Side-chain edits to an antibody Fv modelled against a MazG domain protein

The target was a metagenomic protein containing a putative catalytic core domain of the NTP pyrophosphohydrolase MazG.

Target sequence: MEIGRIVVPEFEALVQRERVEQDDKWGVQNHTPYKWMTILTEELGELAQTILDLTKEADGSNRLTMVTESELIHVASVCKAMWESGKRQGWL

Starting Fv, with each chain numbered sequentially: VH: EVKLEESGGGLVQPGGSMKLSCVASGFPSKVGQVNWVRQSPEKGLDWVAEILSGPTSTVTHYAESVKGRFTISRDDSKNSVYLQMNNLRPEDTGIYYCTPIQNNVWYWGQGTLVTVSA VL: DVVMTQTPLSLPVSLGDQASISCRSSQSVLWSKGVTYLHWFLQKPGQSPKLLIYKASNRASGVPERFSGSGSGTDFTLKISRVEAEDLGVYFCSQTLPLVYTFGGGTKLEIK

A model of the two together, with the target as the first chain:
Amino acid sequence: MEIGRIVVPEFEALVQRERVEQDDKWGVQNHTPYKWMTILTEELGELAQTILDLTKEADGSNRLTMVTESELIHVASVCKAMWESGKRQGWL
Amino acid sequence: EVKLEESGGGLVQPGGSMKLSCVASGFPSKVGQVNWVRQSPEKGLDWVAEILSGPTSTVTHYAESVKGRFTISRDDSKNSVYLQMNNLRPEDTGIYYCTPIQNNVWYWGQGTLVTVSA
Amino acid sequence: DVVMTQTPLSLPVSLGDQASISCRSSQSVLWSKGVTYLHWFLQKPGQSPKLLIYKASNRASGVPERFSGSGSGTDFTLKISRVEAEDLGVYFCSQTLPLVYTFGGGTKLEIK
């Protein structure tokens, strides 16, 4: 039993909450692997932009902000959506 | 029309157990996100637990004050969400609300009162 | 956990007055793409809370236009342009990020 030291359950919950919200809003999405890769690349770009913006800020004391954390959750959510979509469609 | 009904509350001694139920129907689509939130005069509104159900997995998480003692679960065939509460303490006393969230809408039932007193 | 601080605790008004309620978070509640996960609820006497404003400034369905939410970062305000009797009760702010949901202590809107 792991007590009090694990961050992974929080990350998993945040990814799942995002996935539930996306499915509520958009429904089931089935894309080709190529379109999923394009979507993922776009989200990676947004994460990268967030990190670059932090390094340019005069108050760089906030190296990891809620905005950076949220972009990590979005990247992971696209990976999970791609996994679910691939399993549904049979190419994973 | 959305309908929520909590039940199962009552008086219980410290160390006791109780199971709350929430029957939820009438939502536009299947509800994937449900919380329990409690309210007391001393602590105000206090989040308890969340269940997040997707197509391939279900994730639960809990407030630190209840972790290890409370379990949130669901039974879709009965349109129900449950909160099993074990090893109850006086500070768990309050009105317990079932709060589904869908498309930016928070739904609140009428609440069920839980009193933990010797 | 993100601590939500509401002021004032009690706000006496006359009907027709403008009312302003403040909510301050201990850290930013801004999510990606400029979305702020800060919400307002009204609990009328003898009732459960009801959603009023979601994501800082969006009125829930059926909420009159006299209610408006504003703010960013850590400072948020709920305004009622002309208070009506049906607006009396306790107002709560809440945040839903990070993982743990937290609520303000409430502001009671009551007749002077």

All structures and effects on binding were computational predictions rather than measurements.

The first round changed VH Glu50 to Gln and VL Tyr101 to Trp, and predicted binding was reduced. Both original residues had held target Arg17, the glutamate by a salt bridge and the tyrosine by hydrogen bonding and packing. Neutral Gln50 made no lasting contact, and the bulkier Trp101 only grazed the arginine. The starting design remained the parent.

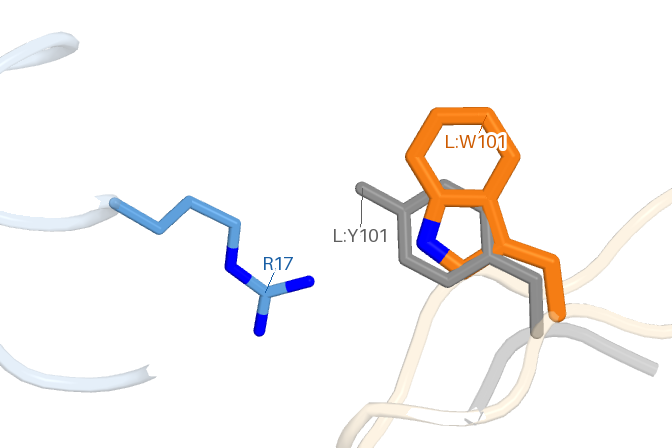
VL Tyr101 to Trp beside target Arg17, with the old side chain gray, the new one orange and target residues blue. Each close-up shows one of several predicted models, with close polar atoms joined by dashes; the discussion ignores those that don't recur across predictions.

The second round combined VH Glu50 to Met with VH Pro55 to Glu, and the variant outperformed the parent in silico. Glu55 kept the proline's packing against target Glu84 and, despite their like charges, added a salt bridge to target Arg88. Met50 gave up the bridge to target Arg17, which was therefore dispensable here. Both edits were carried forward, their separate contributions unknown.

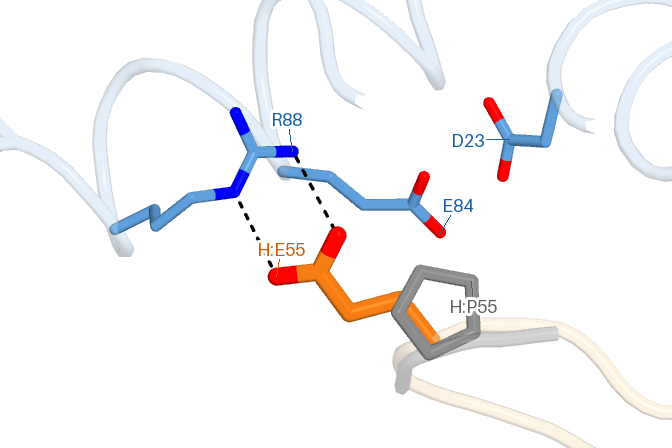
VH Pro55 to Glu, with target Asp23, Glu84 and Arg88.

With VL Ser32 to Thr and VL Leu99 to Lys, predicted affinity decreased sharply. Thr32 still lay against target Ser70 but lost the hydrogen bond to His74. Lys99 formed a salt bridge with target Glu10, abandoning the leucine's packing on Ala13, Leu14 and Arg17. The charge pair was probably a poor substitute for that nonpolar contact.

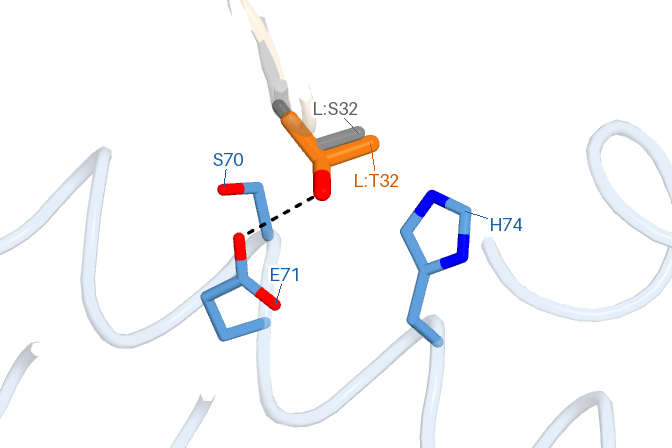
VL Ser32 to Thr, with target Ser70, Glu71 and His74.

The fourth round changed VH Gly32 to Asp, Leu52 to Ala and Thr58 to Ser, and was predicted to be very harmful. The complex could not be modelled reliably, so the new contacts were unknown. In the parent, Leu52 had rested on target Ala13, Gln16 and Arg17, making its truncation one plausible cause.

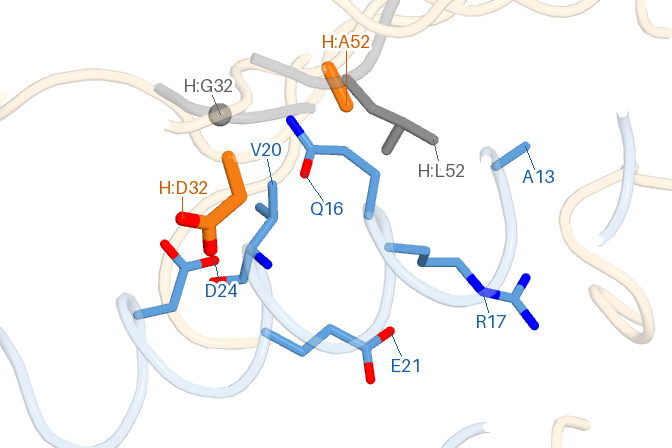
VH Leu52 to Ala and Gly32 to Asp, overlaid on the parent's pose, with target Ala13, Gln16, Arg17 and Val20.

A variant carrying VH Gly54 to Tyr and VL Ser32 to Ala underperformed in silico. The tyrosine spread across target Gln16, Arg19, Val20 and Asp23 and hydrogen bonded to Lys80 and Glu84. However, VH Thr56 lost its own bond to Glu84, VH Glu55 approached the like-charged Asp23, and Ala32 lacked the hydroxyl that had engaged target His74. The large ring may have gained contacts at its neighbours' expense.

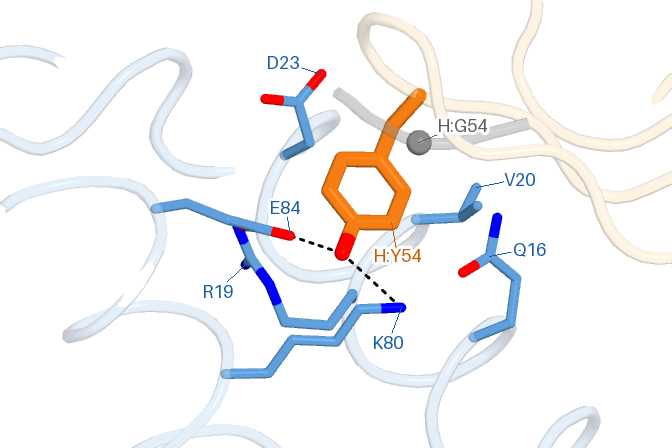
VH Gly54 to Tyr, with target Gln16, Arg19, Val20, Asp23, Lys80 and Glu84.

Next, VH Thr56 to Ser and VL Tyr101 to Ile left predicted binding essentially unchanged. Serine preserved the hydrogen bond and packing with target Glu84, suggesting that the threonine methyl group mattered little. Ile101 made no stable contact, but the tyrosine had only brushed target Arg17 in this parent. Neither edit was kept.

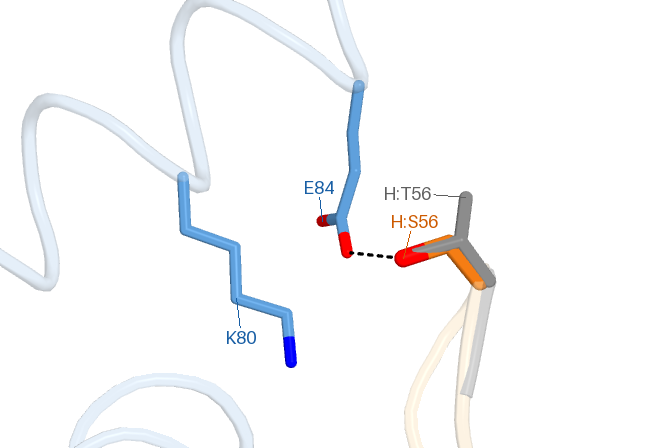
VH Thr56 to Ser, with target Lys80 and Glu84.

In the seventh round, VH Gly32 to Ser and VH Ile101 to Met decreased predicted affinity. Ser32 settled against target Val20, while Met101, like the isoleucine, hardly reached target Asp24. VL Tyr37 lost its packing on target Arg17, but the contacts offered no clear explanation.

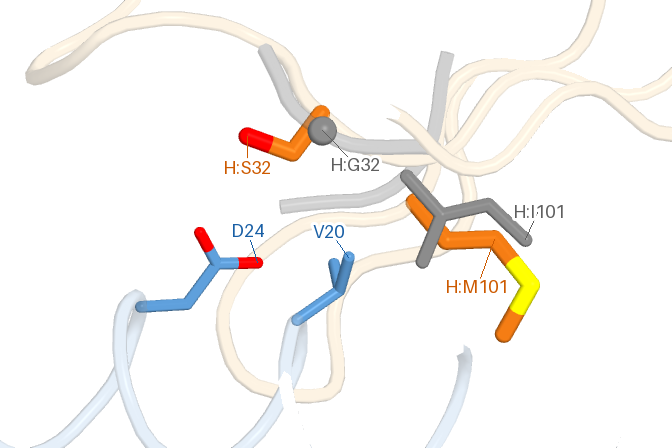
VH Gly32 to Ser and Ile101 to Met, with target Val20 and Asp24.

Changing VH Gly54 to Leu and VH Glu55 back to Pro was predicted to be harmless. Leu54 packed against target Gln16, Arg19 and Val20, whereas the salt bridge to target Arg88 disappeared, as did the hold of VH Thr56 on target Glu84. Gains and losses may have cancelled, and the parent was retained.

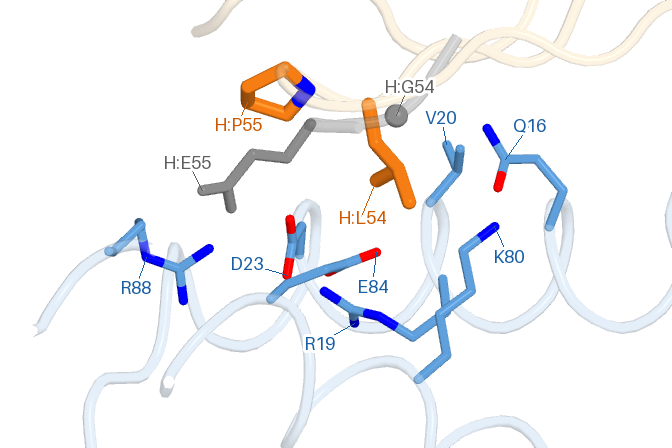
VH Gly54 to Leu and Glu55 to Pro, with target Gln16, Arg19, Val20, Glu84 and Arg88.

The ninth round introduced VH Ser57 to Val and VL Leu99 to Tyr, and predicted binding was greatly reduced. Valine kept a backbone hydrogen bond to target Gln16 but, lacking a hydroxyl, lost the side-chain bonds to Gln16 and Lys80. Tyr99 lay against target Glu10 instead of Ala13, Leu14 and Arg17. Either loss could have been responsible.

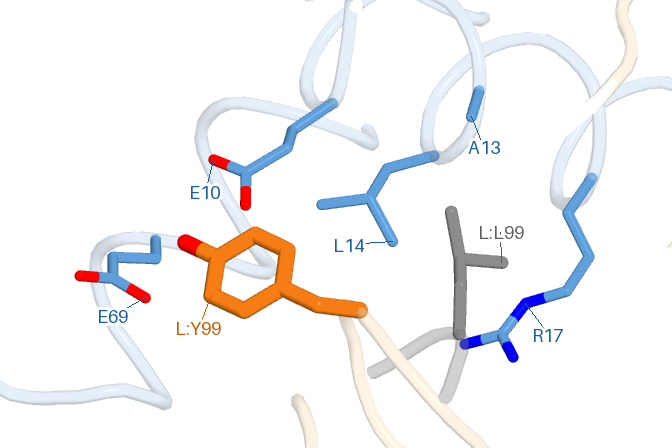
VL Leu99 to Tyr, with target Glu10, Ala13, Leu14, Arg17 and Glu69.

The pairing of VH Ser53 to Thr with VL Leu99 to Asp underperformed by a wide margin in silico. No dependable binding arrangement emerged. Ser53 had been peripheral, so the likelier cause was a short, charged side chain where leucine had covered target Ala13 and Leu14, although the edits were not separated.

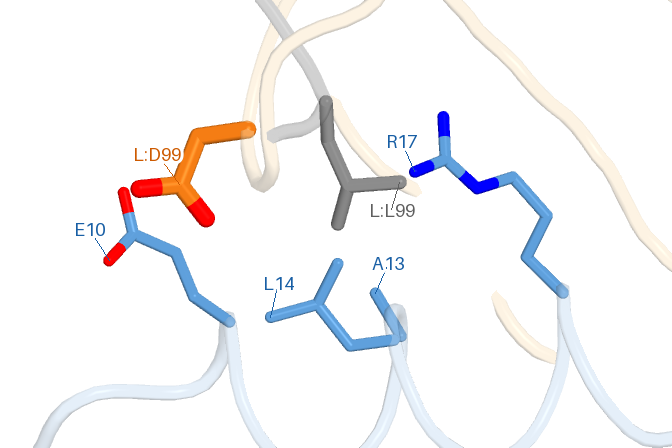
VL Leu99 to Asp, overlaid on the parent's pose, with target Glu10, Ala13, Leu14 and Arg17.

In the eleventh round, VH Leu52 to Phe together with VH Ser53 to Ala was predicted to be harmful. Phe52 still met target Gln16 and Arg17 but lost the Ala13 contact and the backbone hydrogen bond to Gln16, while Ala53 stayed peripheral. VL Ser32 and Lys33 also lost contacts. The rigid ring perhaps fitted this helix face less well than leucine.

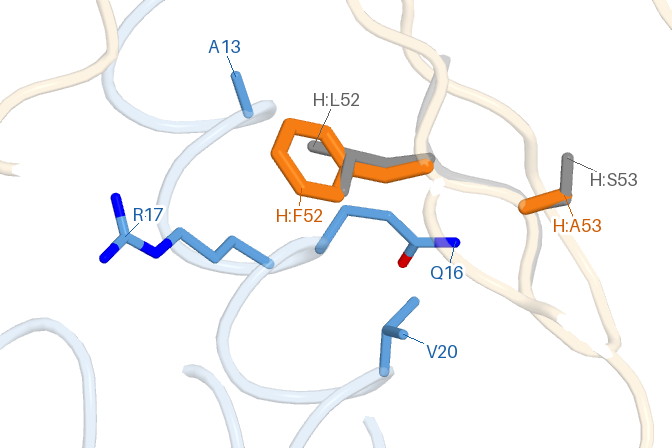
VH Leu52 to Phe and Ser53 to Ala, with target Ala13, Gln16, Arg17 and Val20.

After VL Trp31 to Tyr and VL Tyr101 to Pro, predicted affinity was about the same. Tryptophan had covered target Leu14, Met66, Ser70 and Ile73. Tyr31 instead packed against and hydrogen bonded to Ser70 and His74, apparently trading nonpolar coverage for polar contact. Pro101 lost only a marginal contact with target Arg17. The parent was kept.

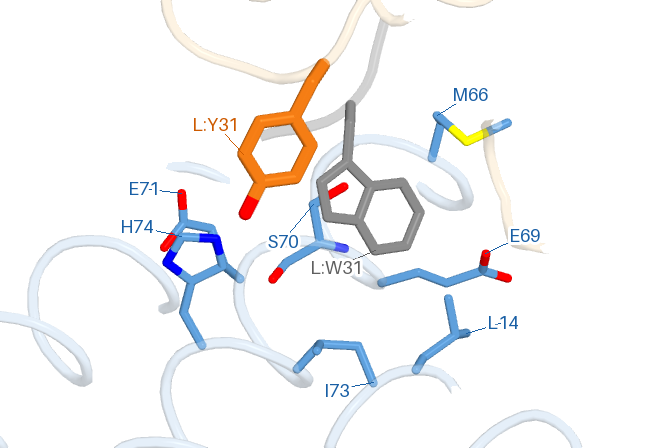
VL Trp31 to Tyr, with target Leu14, Met66, Ser70, Ile73 and His74.

The thirteenth round changed VL Ser28 to Asn and VL Pro98 to Gly, and predicted binding was improved. Position 28 had no persistent target contact before or after. Gly98 kept the backbone hydrogen bond to target Arg17, neighbouring VL Leu97 gained one, and VH Gln102 came to rest on target Asp24. Glycine's flexibility may have let the loop close around the arginine, though this edit was not tested alone. The variant became the parent.

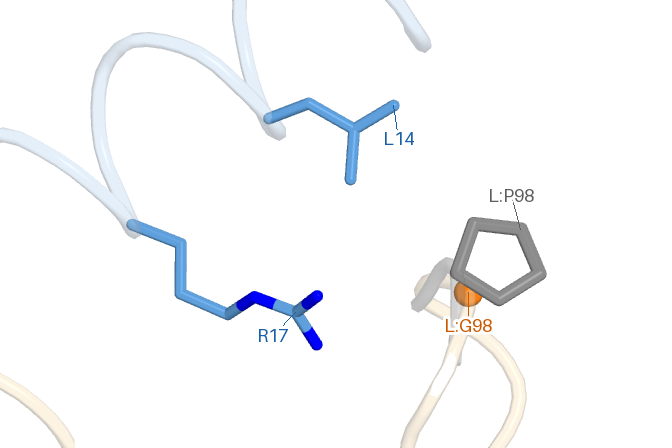
VL Pro98 to Gly, with target Leu14 and Arg17.

With VH Gly32 to Pro and VL Leu99 to Phe, the design underperformed the new parent in silico. Pro32 packed against target Val20, and Phe99 retained target Ala13 and Leu14 while exchanging Glu10 for Arg17. However, VH Leu52 and Ser57 lost their backbone hydrogen bonds to target Gln16, suggesting that the added bulk displaced CDR-H2.

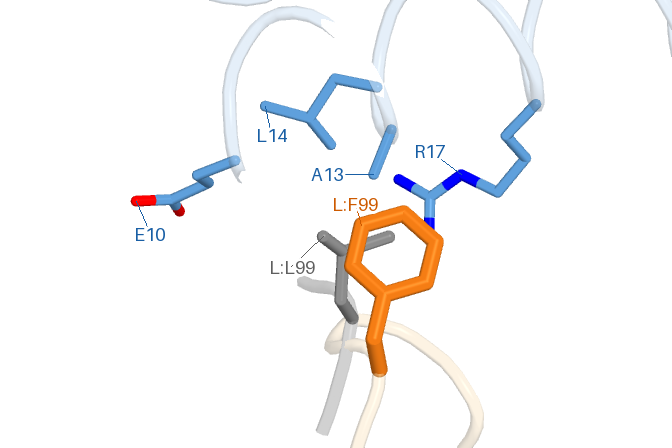
VL Leu99 to Phe, with target Glu10, Ala13, Leu14 and Arg17.

The fifteenth round combined VH Gly54 to Asn, VL Trp31 to Tyr and VL Tyr37 to Leu, and predicted affinity increased. Where glycine had scarcely reached the target, Asn54 hydrogen bonded to Gln16, Lys80 and Glu84, a polar cluster suited to an amide that both donates and accepts. Tyr31 gave up nonpolar packing but bonded to target Glu18, while Leu37 lost the tyrosine's bond to target Glu21. The new bonds plausibly outweighed the losses, and all three edits were kept.

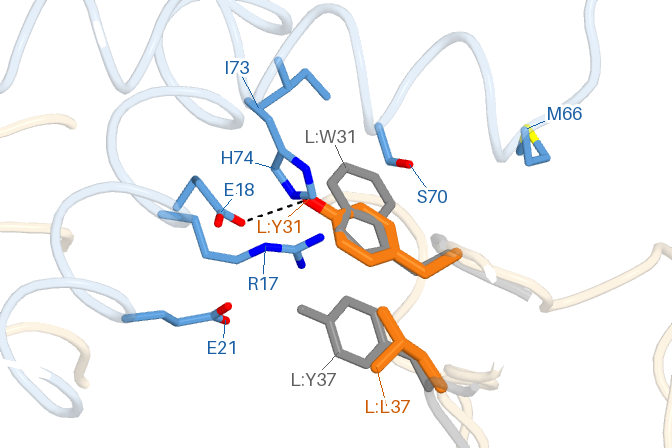
VL Trp31 to Tyr and Tyr37 to Leu, with target Arg17, Glu18, Glu21, Met66 and Ser70.

This design was the best overall and far outperformed the starting Fv in silico, with a confidently modelled interface. It carried VH Met50, Asn54 and Glu55, and VL Asn28, Tyr31, Leu37 and Gly98.

Final Fv: VH: EVKLEESGGGLVQPGGSMKLSCVASGFPSKVGQVNWVRQSPEKGLDWVAMILSNETSTVTHYAESVKGRFTISRDDSKNSVYLQMNNLRPEDTGIYYCTPIQNNVWYWGQGTLVTVSA VL: DVVMTQTPLSLPVSLGDQASISCRSSQNVLYSKGVTLLHWFLQKPGQSPKLLIYKASNRASGVPERFSGSGSGTDFTLKISRVEAEDLGVYFCSQTLGLVYTFGGGTKLEIK

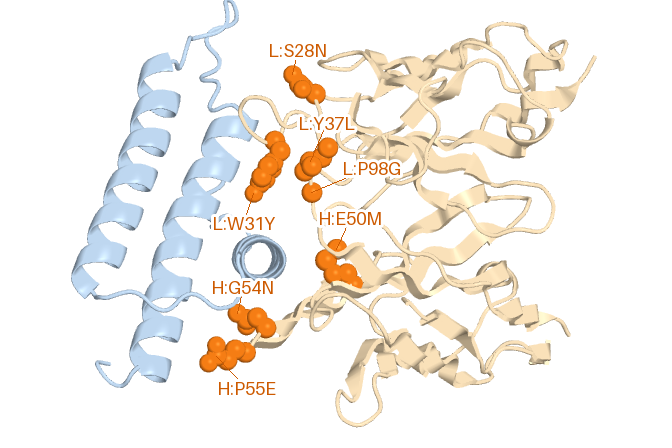
The final complex, with the target pale blue, the Fv pale orange and side chains that differ from the start as orange spheres.

Overall, the predictions favored leucines at VH 52 and VL 99 against the target helix around Ala13, with the backbone of VL 96 to 98 holding target Arg17. Facing target Gln16, Lys80, Glu84 and Arg88, they favored a compact, polar CDR-H2: an amide at VH 54, a carboxylate at 55 and small hydroxyl side chains at 56 and 57. An aromatic residue at VL 31 against target Ser70, and VH Gln102 and Asn103 against target Asp24, rounded out the interface.

Designs fared worse in silico when they placed charged or aromatic residues at VL 99, resized VH Leu52, removed the VH Ser57 hydroxyl, or replaced VH Gly32 or VL Ser32. Because edits always came in combination, each preference remained an inference. New salt bridges and broader packing were not in themselves enough, and the favored designs added polar contacts while leaving the central leucines in place.